Scientist: Arginine is everywhere at this site, including three in a row on one loop. The target is an actinomycete protein containing a ribosomal RNA adenine methylase transferase N-terminal domain, and the binder is a nanobody.

The target sequence is: MLPHARTGVHVLSAHAVIRRLIRSSGVGPDDLVIDFGAGPGTITAPLAATGARVLAVERDVAFVHRLTRRFADQPLVKVVHADLRTVPLPGRDFSVVANIPFALSTVLLRRLLNRRRRSLAAADLVVEWGFAQRIVAARTPETAKWSEKYELRVAGRIRRTDFRPVPRVDSAHLVIRRRGRE

The starting nanobody is: QVQLQESGGGLVQAGGSLKLSCTASGLDISDYDMGWFRQIARKKREFVASISFDEGYTNYLDSVKGRFIISRDDAKNTLYLQMNSLKPEDTAVYYCAAGDLLFFITGWTEDIYWGQGTQVTVSS

Predicted complex (target, then binder):
Amino acid sequence: MLPHARTGVHVLSAHAVIRRLIRSSGVGPDDLVIDFGAGPGTITAPLAATGARVLAVERDVAFVHRLTRRFADQPLVKVVHADLRTVPLPGRDFSVVANIPFALSTVLLRRLLNRRRRSLAAADLVVEWGFAQRIVAARTPETAKWSEKYELRVAGRIRRTDFRPVPRVDSAHLVIRRRGRE
Amino acid sequence: QVQLQESGGGLVQAGGSLKLSCTASGLDISDYDMGWFRQIARKKREFVASISFDEGYTNYLDSVKGRFIISRDDAKNTLYLQMNSLKPEDTAVYYCAAGDLLFFITGWTEDIYWGQGTQVTVSS
């Protein structure tokens, strides 16, 4: 049973969708990956299976407790009790694979993509469908600037029925890849 | 060769103040999160304060919040810790650190540069 009373928390339940996210990310044993808003660890677990170092960032103390217990025997997984709006981001290269609260999508993208040091190598994010479409359309000065530094695309649609509880709208698999440096 | 060198430690009476400095060579601190840690003998190093490289966010150990102020001067390649209202419990060796401070919190320390430490002793 998912934690009660948290509006906007929708956990991916479709294993095929999760597998596609992980495969798309390409993360492996030499990589650092962050699962922002890790929840019960649905994405964290298959990320750990890649052999990557995984940071599971979660603000909710109940989820942090569950994550810590779930991953206690996995030294490559670290649970971080922190707010994704303020948690320090690595200076070294890292990837992101995350199903984030939809209300936090803009703030997270600004934190990841507005950095002078472009240490984000890749991101595979689950966001609302309409949000992803606006991001890849690149019609604002900010999103146009992002598209100069990063390749942004929608890799696929994720149906509302692939989540528990079911959200109001479909989601997108938003893919972000760092472009070559000049 | 990377080197972090702390200074400004010493003996001070309770209620007093000290300002620690950490000067880096062999790296540009503007590319790193910076932090202060402290260690009492036979205990684990304890996080004291951090300052991010690109967003200026600071974090403090609860017991020092409001008394300690971390700051950085990237042009001088130097990190500071202003310590006010010092208590005997603040007695420790203080270490400067450069790296990804999220790794400090998680215990992944292999890519972190540490200083040699400076002793702070607060007498009652």
């Amino acid at each position: 049973m998912l934690p009660h009373a948290r509006t906007g928390v929708h956990v991916l339940s479709a294993h095929a969708v999760i597998r596609r996210l992980i495969r798309s990310s390409g993360v492996g044993p030499d990589d650092l990956v962050i699962d922002f808003g890790a929840g019960p660890g649905t994405i964290t677990a298959p990320l750990a299976a890649t052999g990557a170092r995984v940071l599971a960032v979660e603000r909710d103390v109940a989820f942090v407790h569950r994550l810590t217990r779930r991953f206690a025997d996995q030294p490559l997984v670290k649970v971080v009790h922190a707010d994704l709006r303020t948690v320090p981001l690595p200076g070294r290269d890292f990837s992101v694979v995350a199903n984030i609260p939809f209300a936090l999508s803009t703030v997270l993208l600004r934190r990841l993509l507005n950095r002078r040091r472009r240490s984000l190598a890749a991101a595979d994010l689950v966001v609302e469908w309409g949000f992803a479409q606006r991001i890849v359309a690149a019609r604002t000065p900010e999103t146009a600037k992002w598209s100069e530094k990063y390749e942004l695309r929608v890799a696929g649609r994720i149906r509302r029925t692939d989540f528990r509880p079911v959200p109001r709208v479909d989601s997108a698999h938003l893919v972000i890849r760092r472009r070559g440096r000049e | 060769q990377v080197q972090l060198q702390e200074s400004g430690g010493g003996l001070v009476q309770a209620g007093g103040s000290l300002k620690l400095s950490c000067t880096a060579s062999g790296l540009d601190i503007s590319d790193y999160d910076m932090g202060w840690f402290r260690q009492i003998a036979r205990k684990k190093r304890e996080f004291v304060a951090s300052i991010s490289f690109d967003e200026g966010y600071t974090n403090y150990l609860d017991s020092v919040k409001g008394r300690f102020i971390i700051s950085r001067d990237d042009a001088k390649n130097t990190l500071y810790l202003q310590m006010n209202s010092l208590k005997p419990e603040d007695t420790a060796v203080y270490y400067c650190a450069a790296g990804d401070l999220l790794f400090f919190i998680t215990g992944w320390t292999e890519d972190i540069y540490w200083g040699q430490g400076t002793q702070v002793t607060v007498s009652s």

Colleague: Those arginines sit around a patch of strands and loops bearing leucines, valines and prolines. All the structures and binding effects we discuss are computed predictions, not measurements. Numbering runs sequentially along each chain, without an antibody scheme. Each variant is built on the template, meaning the best design so far, and compared with it.

Scientist: With D111Y in the binder, is binding tightened or loosened?

Colleague: Loosened, by the look of the prediction. Asp111 in CDR3 forms a salt bridge with the target's Arg92. Tyrosine removes that negative charge and adds bulk, but the variant has no reliable pose, so the cause is uncertain. The template stays.

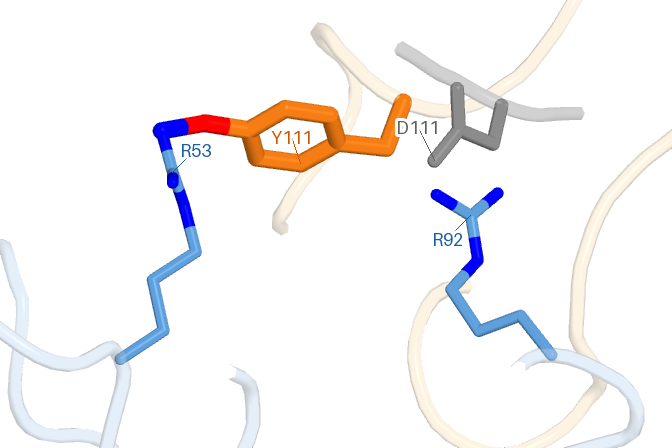
D111Y near target Arg53 and Arg92, with the old side chain gray, the new one orange and target residues blue. Only one of the repeated predictions is pictured each time, with dashes for its possible hydrogen bonds; a bond that most other predictions lack is treated as absent in the text.

Scientist: Is D31N+W108F better, worse or the same?

Colleague: Predicted to be worse, so neither replacement is kept. Asp31 in CDR1 hydrogen-bonds through its backbone to the target's Arg117, while Trp108 in CDR3 lies against target Arg53, Leu55, Leu76 and Lys78. The variant gives up a charge and some ring surface. It cannot be placed confidently on the target, and neither replacement can be blamed alone.

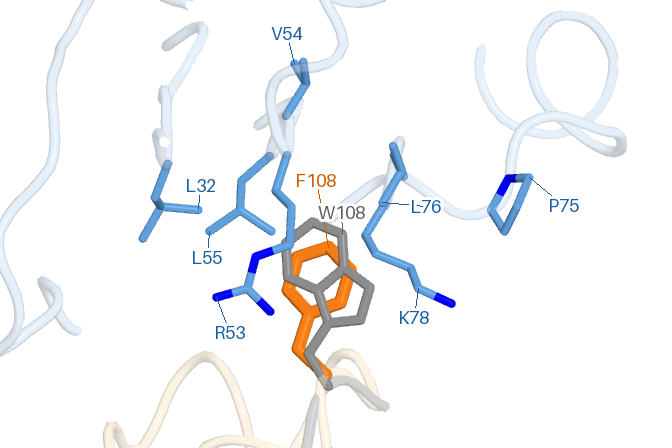
W108F with target Arg53, Leu55, Leu76, Lys78 and their neighbours.

Scientist: Does the T106V variant still hold onto the target as well?

Colleague: Yes, and far better in the prediction. Thr106 in CDR3 rests on the target's Lys78 and hydrogen-bonds to it through the backbone. Valine loses that bond but packs against both Lys78 and Leu55. It swaps a hydroxyl for a methyl at nearly the same size, which probably suits the leucine and the lysine's hydrocarbon stem. This becomes the template.

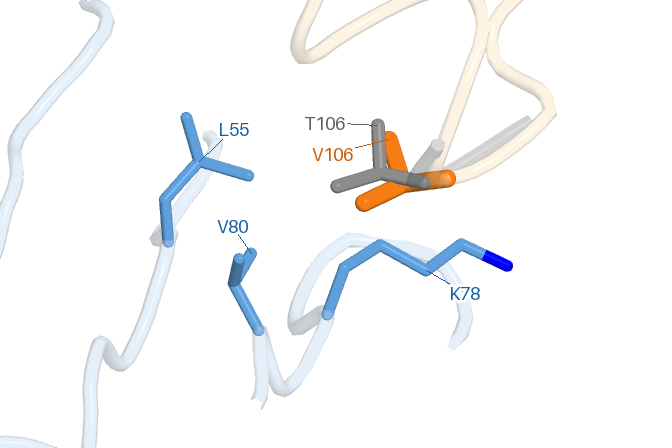
T106V beside target Leu55, Lys78 and Val80.

Scientist: Would F103Y hurt the binder's grip?

Colleague: Yes, it is expected to weaken binding, and it is dropped. Phe103 in CDR3 contacts the target's Leu32, Arg53 and Arg92, and tyrosine keeps only Leu32 and Arg92. Binder Phe53 also leaves target Gly91. Salt bridges appear from binder Asp100 to target Arg92 and from binder Glu110 to target Arg53, but they apparently do not compensate.

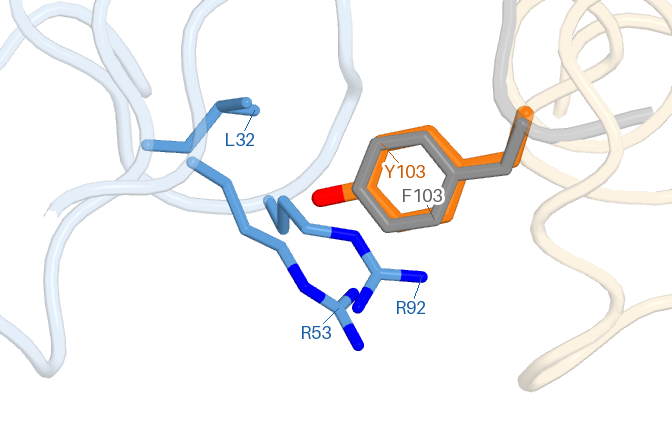
F103Y among target Leu32, Arg53 and Arg92.

Scientist: Does Y57L tighten binding or loosen it?

Colleague: It tightens it, as modelled, and joins the template. Tyr57 in CDR2 only grazes the target's Thr86, and leucine just brushes Arg85, Thr86 and Arg111. Those contacts explain little, so the benefit may be indirect. Binder Phe103 gains target Pro90, and binder Glu110 forms salt bridges with target Arg53 and Arg92, although binder Phe53 loses target Gly91.

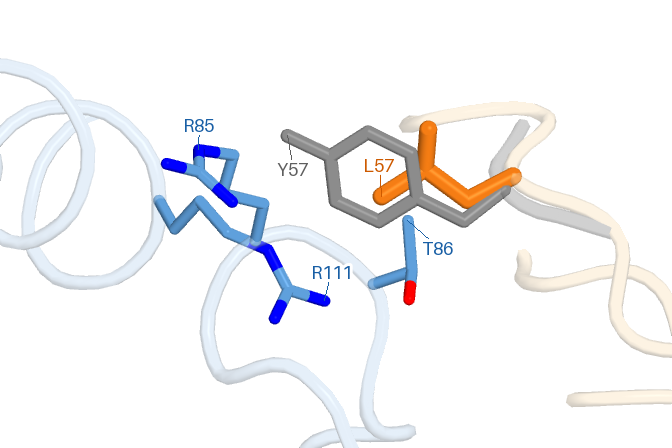
Y57L near target Arg85, Thr86 and Arg111, with the old binder laid onto the new pose.

Scientist: Is D54E+V106T better than the template, worse or the same?

Colleague: Far worse, by prediction, so the template stands. Asp54 in CDR2 hydrogen-bonds to the backbone of target Arg116, whereas the longer glutamate packs and pairs with Arg115. Position 106 touches target Lys78 either way. Among other shifts, binder Asp100 loses its bond to the backbone of target Arg92. Undoing the favorable valine is the likely culprit, but the glutamate may contribute.

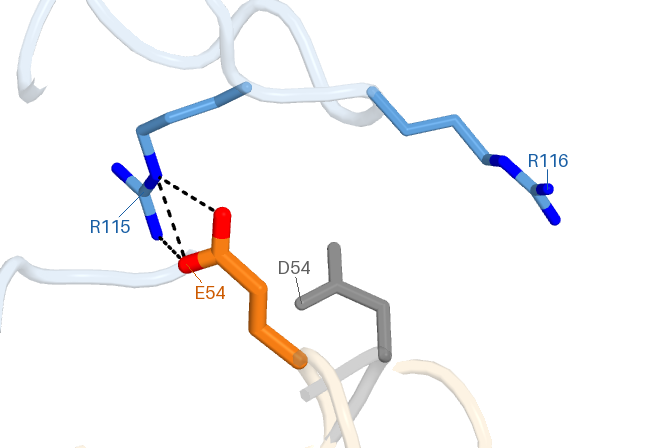
D54E beside target Arg115 and Arg116, with the old binder laid onto the new pose.

Scientist: With D28T, does the binder hold on as well as before?

Colleague: No, it is computed to hold less well, so Asp28 stays. Neither residue at this CDR1 position makes a lasting contact with the target. Binder Phe103 even gains target Arg53, and binder Trp108 gains target Leu76, so the contacts don't explain the loss. Removing negative charge near such a basic site might matter.

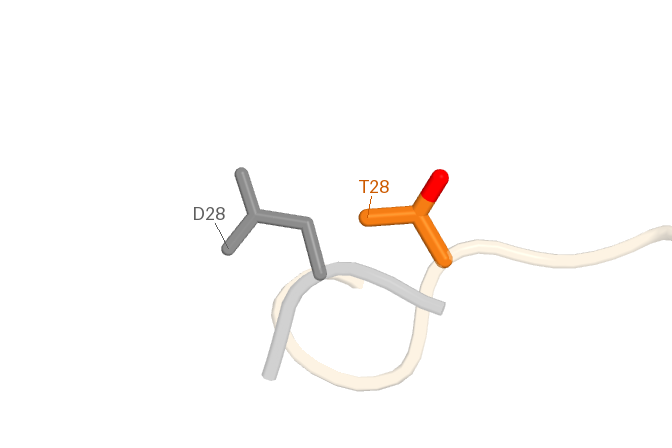
D28T, with no target residue close enough to be drawn.

Scientist: Would F103Y hurt the grip now that the template carries Leu57?

Colleague: Yes, predicted binding weakens again, and the template is unchanged. Phe103 now touches the target's Leu32, Leu55, Pro90 and Arg92. Tyrosine gives up Leu55 and Pro90 to pack against and hydrogen-bond with Arg53, while binder Trp108 picks up target Leu76. Both tyrosine variants suggest that a hydroxyl fits this hydrophobic spot poorly, even when it finds a partner.

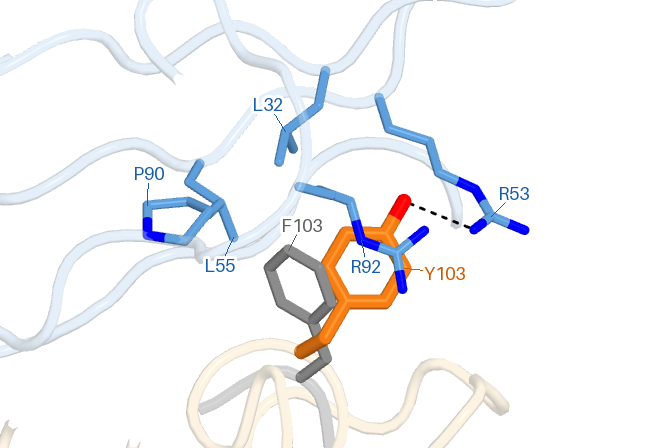
F103Y with target Leu32, Arg53, Leu55, Pro90 and Arg92.

Scientist: With V106I, is binding tightened or loosened?

Colleague: Greatly loosened, the prediction says, so valine stays. Both side chains pack against the target's Lys78, and the contacts alone don't account for the drop. Isoleucine is just one carbon larger, so I infer that space is tight here. Together with the threonine result, that points to a small nonpolar side chain.

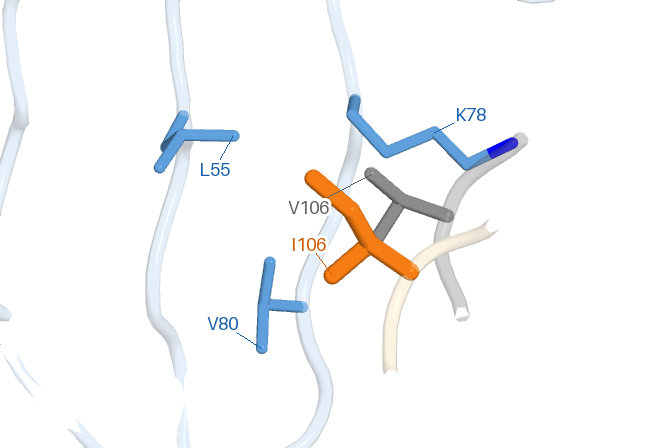
V106I beside target Leu55, Lys78 and Val80.

Scientist: How does L102M+F103L compare: better, worse or the same?

Colleague: Better, as computed, and both enter the template. In CDR3, Leu102 touches the target's Val80, while methionine reaches Leu55 and Pro88 instead. Leucine at 103 keeps the phenylalanine's contacts with target Leu32, Leu55 and Arg92 but lets go of Pro90. Flexible aliphatic chains may settle into this patch more easily, though the credit belongs to the pair.

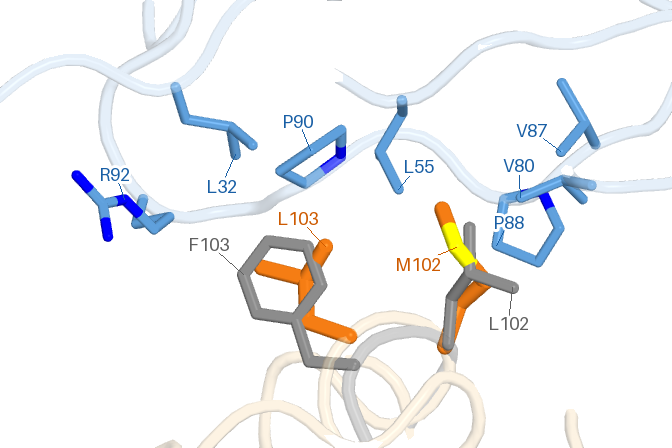
L102M+F103L with target Leu32, Leu55, Val80, Pro88, Pro90 and Arg92.

Scientist: Does D31V+F53M still hold onto the target as well?

Colleague: Yes, about as well in the prediction, which leaves the template as it is. Valine loses the salt bridge that Asp31 now makes with target Arg116 but keeps the backbone bond to Arg117. In CDR2, Phe53 lies against target Arg115 and Arg117, and methionine retains only Arg117. The lost contacts seem dispensable, perhaps because they are exposed to water.

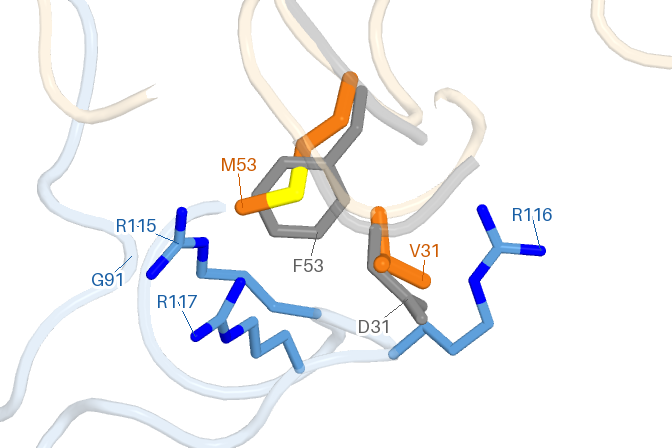
D31V+F53M near target Arg115, Arg116 and Arg117.

Scientist: Would N59L hurt the grip?

Colleague: No, predicted binding holds steady, and without a gain it is not adopted. Asn59 in CDR2 skims the target's Thr86 and Pro88, and leucine makes no consistent contact. A hydrophobic side chain presumably adds little when it has nothing to bury itself against.

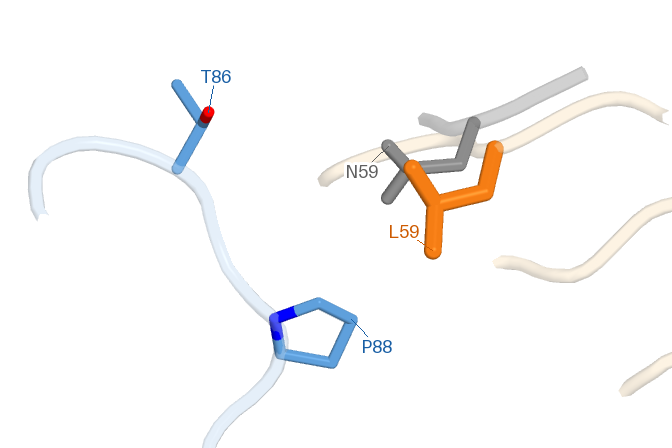
N59L near target Thr86 and Pro88.

Scientist: Is binding tighter or looser with D33L+L103T?

Colleague: Much looser, as modelled, so both are discarded. Asp33 in CDR1 hardly reaches the target's Pro88 and Leu89, while leucine packs against Pro88. Threonine at 103, however, loses target Leu32, Leu55 and Arg92 altogether. Binder Leu57 also leaves target Thr86, as binder Asn59 bonds to that residue's backbone. The short, polar threonine probably leaves the patch unfilled, though its effect is not isolated.

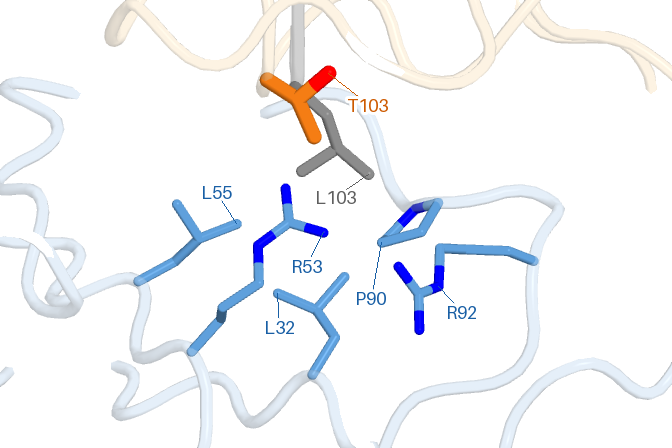
L103T with target Leu32, Leu55, Arg92 and their neighbours.

Scientist: Is S30E+W108T better, worse or the same?

Colleague: Worse, by prediction, and the template stays. Position 30 in CDR1 keeps its backbone bond to target Arg116, with no new salt bridge from the glutamate. Trp108 spans the target's Leu32, Arg53, Leu55, Leu76 and Lys78 and hydrogen-bonds to the backbone of Pro75. Threonine reaches only Arg53. Losing that broad ring is the likelier cause, although the replacements come together.

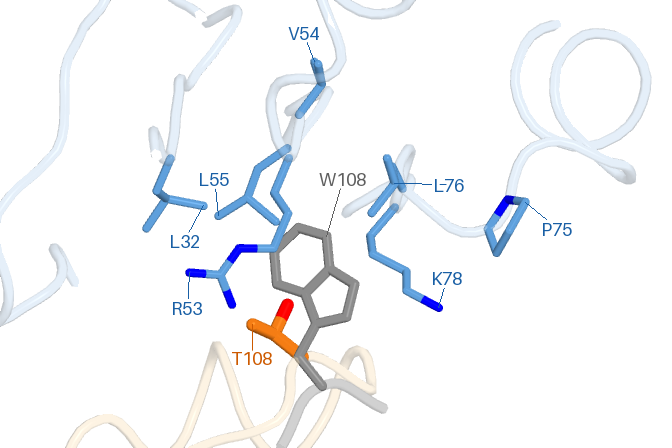
W108T with target Leu32, Arg53, Leu55, Pro75, Leu76 and Lys78.

Scientist: Does D31Y+L57Y hold on as well as the template?

Colleague: Yes, it is expected to hold about as well, so nothing is carried forward. Tyr31 trades the salt bridge with target Arg116 for packing and a hydrogen bond, and keeps the backbone bond to Arg117. Tyr57 rests on target Thr86 just as leucine does, and binder Asp54 gains packing on target Arg116. Leucine's earlier advantage may depend on context, or Tyr31 may offset its loss.

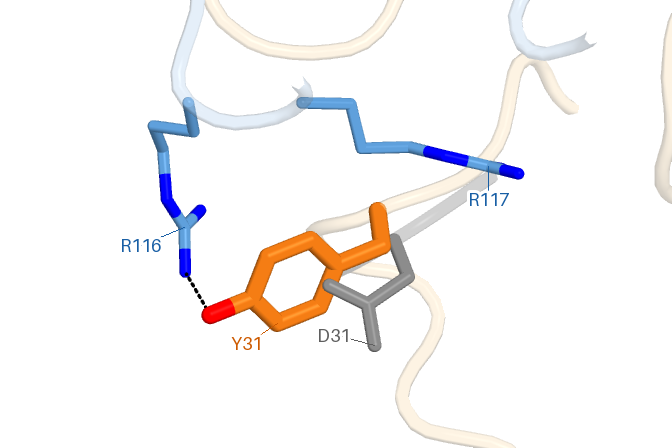
D31Y beside target Arg116 and Arg117.

Scientist: Would E55S+L103M hurt the grip?

Colleague: Yes, it is predicted to weaken it, so neither is kept. Glu55 in CDR2 forms a salt bridge with Arg111 on a target helix, and serine loses touch with the target. Methionine at 103 retains target Leu32 but loses Leu55 and Arg92. Binder Glu110 also loses its bridge to target Arg53, and new packing by CDR2 does not appear to compensate. Either replacement could be responsible.

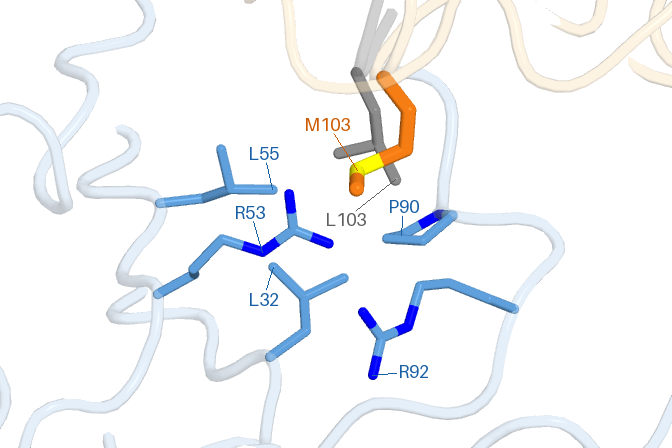
L103M with target Leu32, Leu55, Arg92 and their neighbours.

Scientist: With D33G, is binding tightened or loosened?

Colleague: Seemingly neither, in the prediction, so the template stands. Asp33 only brushes the target's Pro88 and Leu89, and glycine has no stable contact, while binder Trp108 gains target Val54. The aspartate appears to contribute little, which also points toward Thr103 as the trouble in D33L+L103T.

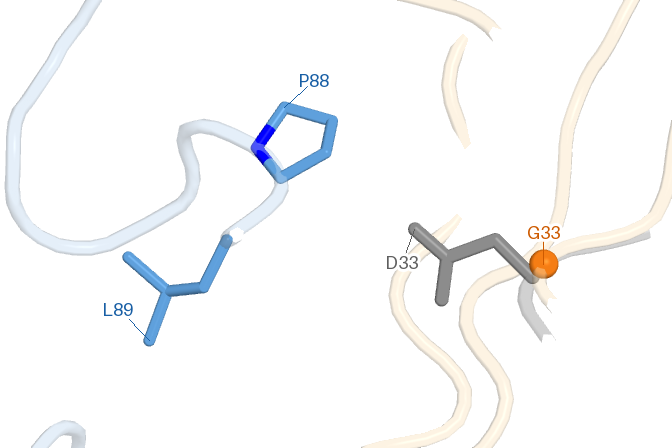
D33G near target Pro88 and Leu89.

Scientist: Which design comes out best overall?

Colleague: The one carrying Y57L+L102M+F103L+T106V. It is predicted to bind far better than the starting nanobody, with a confidently modelled interface.

Its sequence is: QVQLQESGGGLVQAGGSLKLSCTASGLDISDYDMGWFRQIARKKREFVASISFDEGLTNYLDSVKGRFIISRDDAKNTLYLQMNSLKPEDTAVYYCAAGDLMLFIVGWTEDIYWGQGTQVTVSS

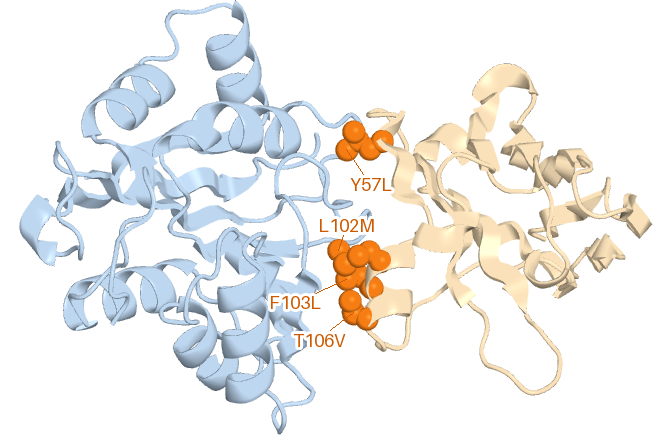
The final complex, with the target pale blue, the binder pale orange and the side chains that differ from the start shown as orange spheres.

Scientist: So what does this target want from a binder?

Colleague: The predictions favor a well-fitted hydrophobic CDR3. That means valine at 106 against target Lys78, methionine at 102 paired with leucine at 103 over target Leu32, Leu55 and Pro88, and a broad tryptophan at 108 stretching from target Arg53 to Lys78.

Around that core, they favor keeping the binder's acidic residues. Glu55 pairs with target Arg111 and Glu110 with target Arg53, while Asp54 and Asp100 bond to the target's loop backbones. Asp28 and Asp111 also seem worth keeping, though neither has a steady contact in the final model. Binder positions 31, 33, 53 and 59 look more forgiving, and leucine at 57 helps in at least one setting.

The predictions argue against threonine or isoleucine at 106 and tyrosine at 103. Less firmly, since those replacements come in pairs, they also argue against threonine or methionine at 103, a smaller residue at 108 and losing the charge at 55.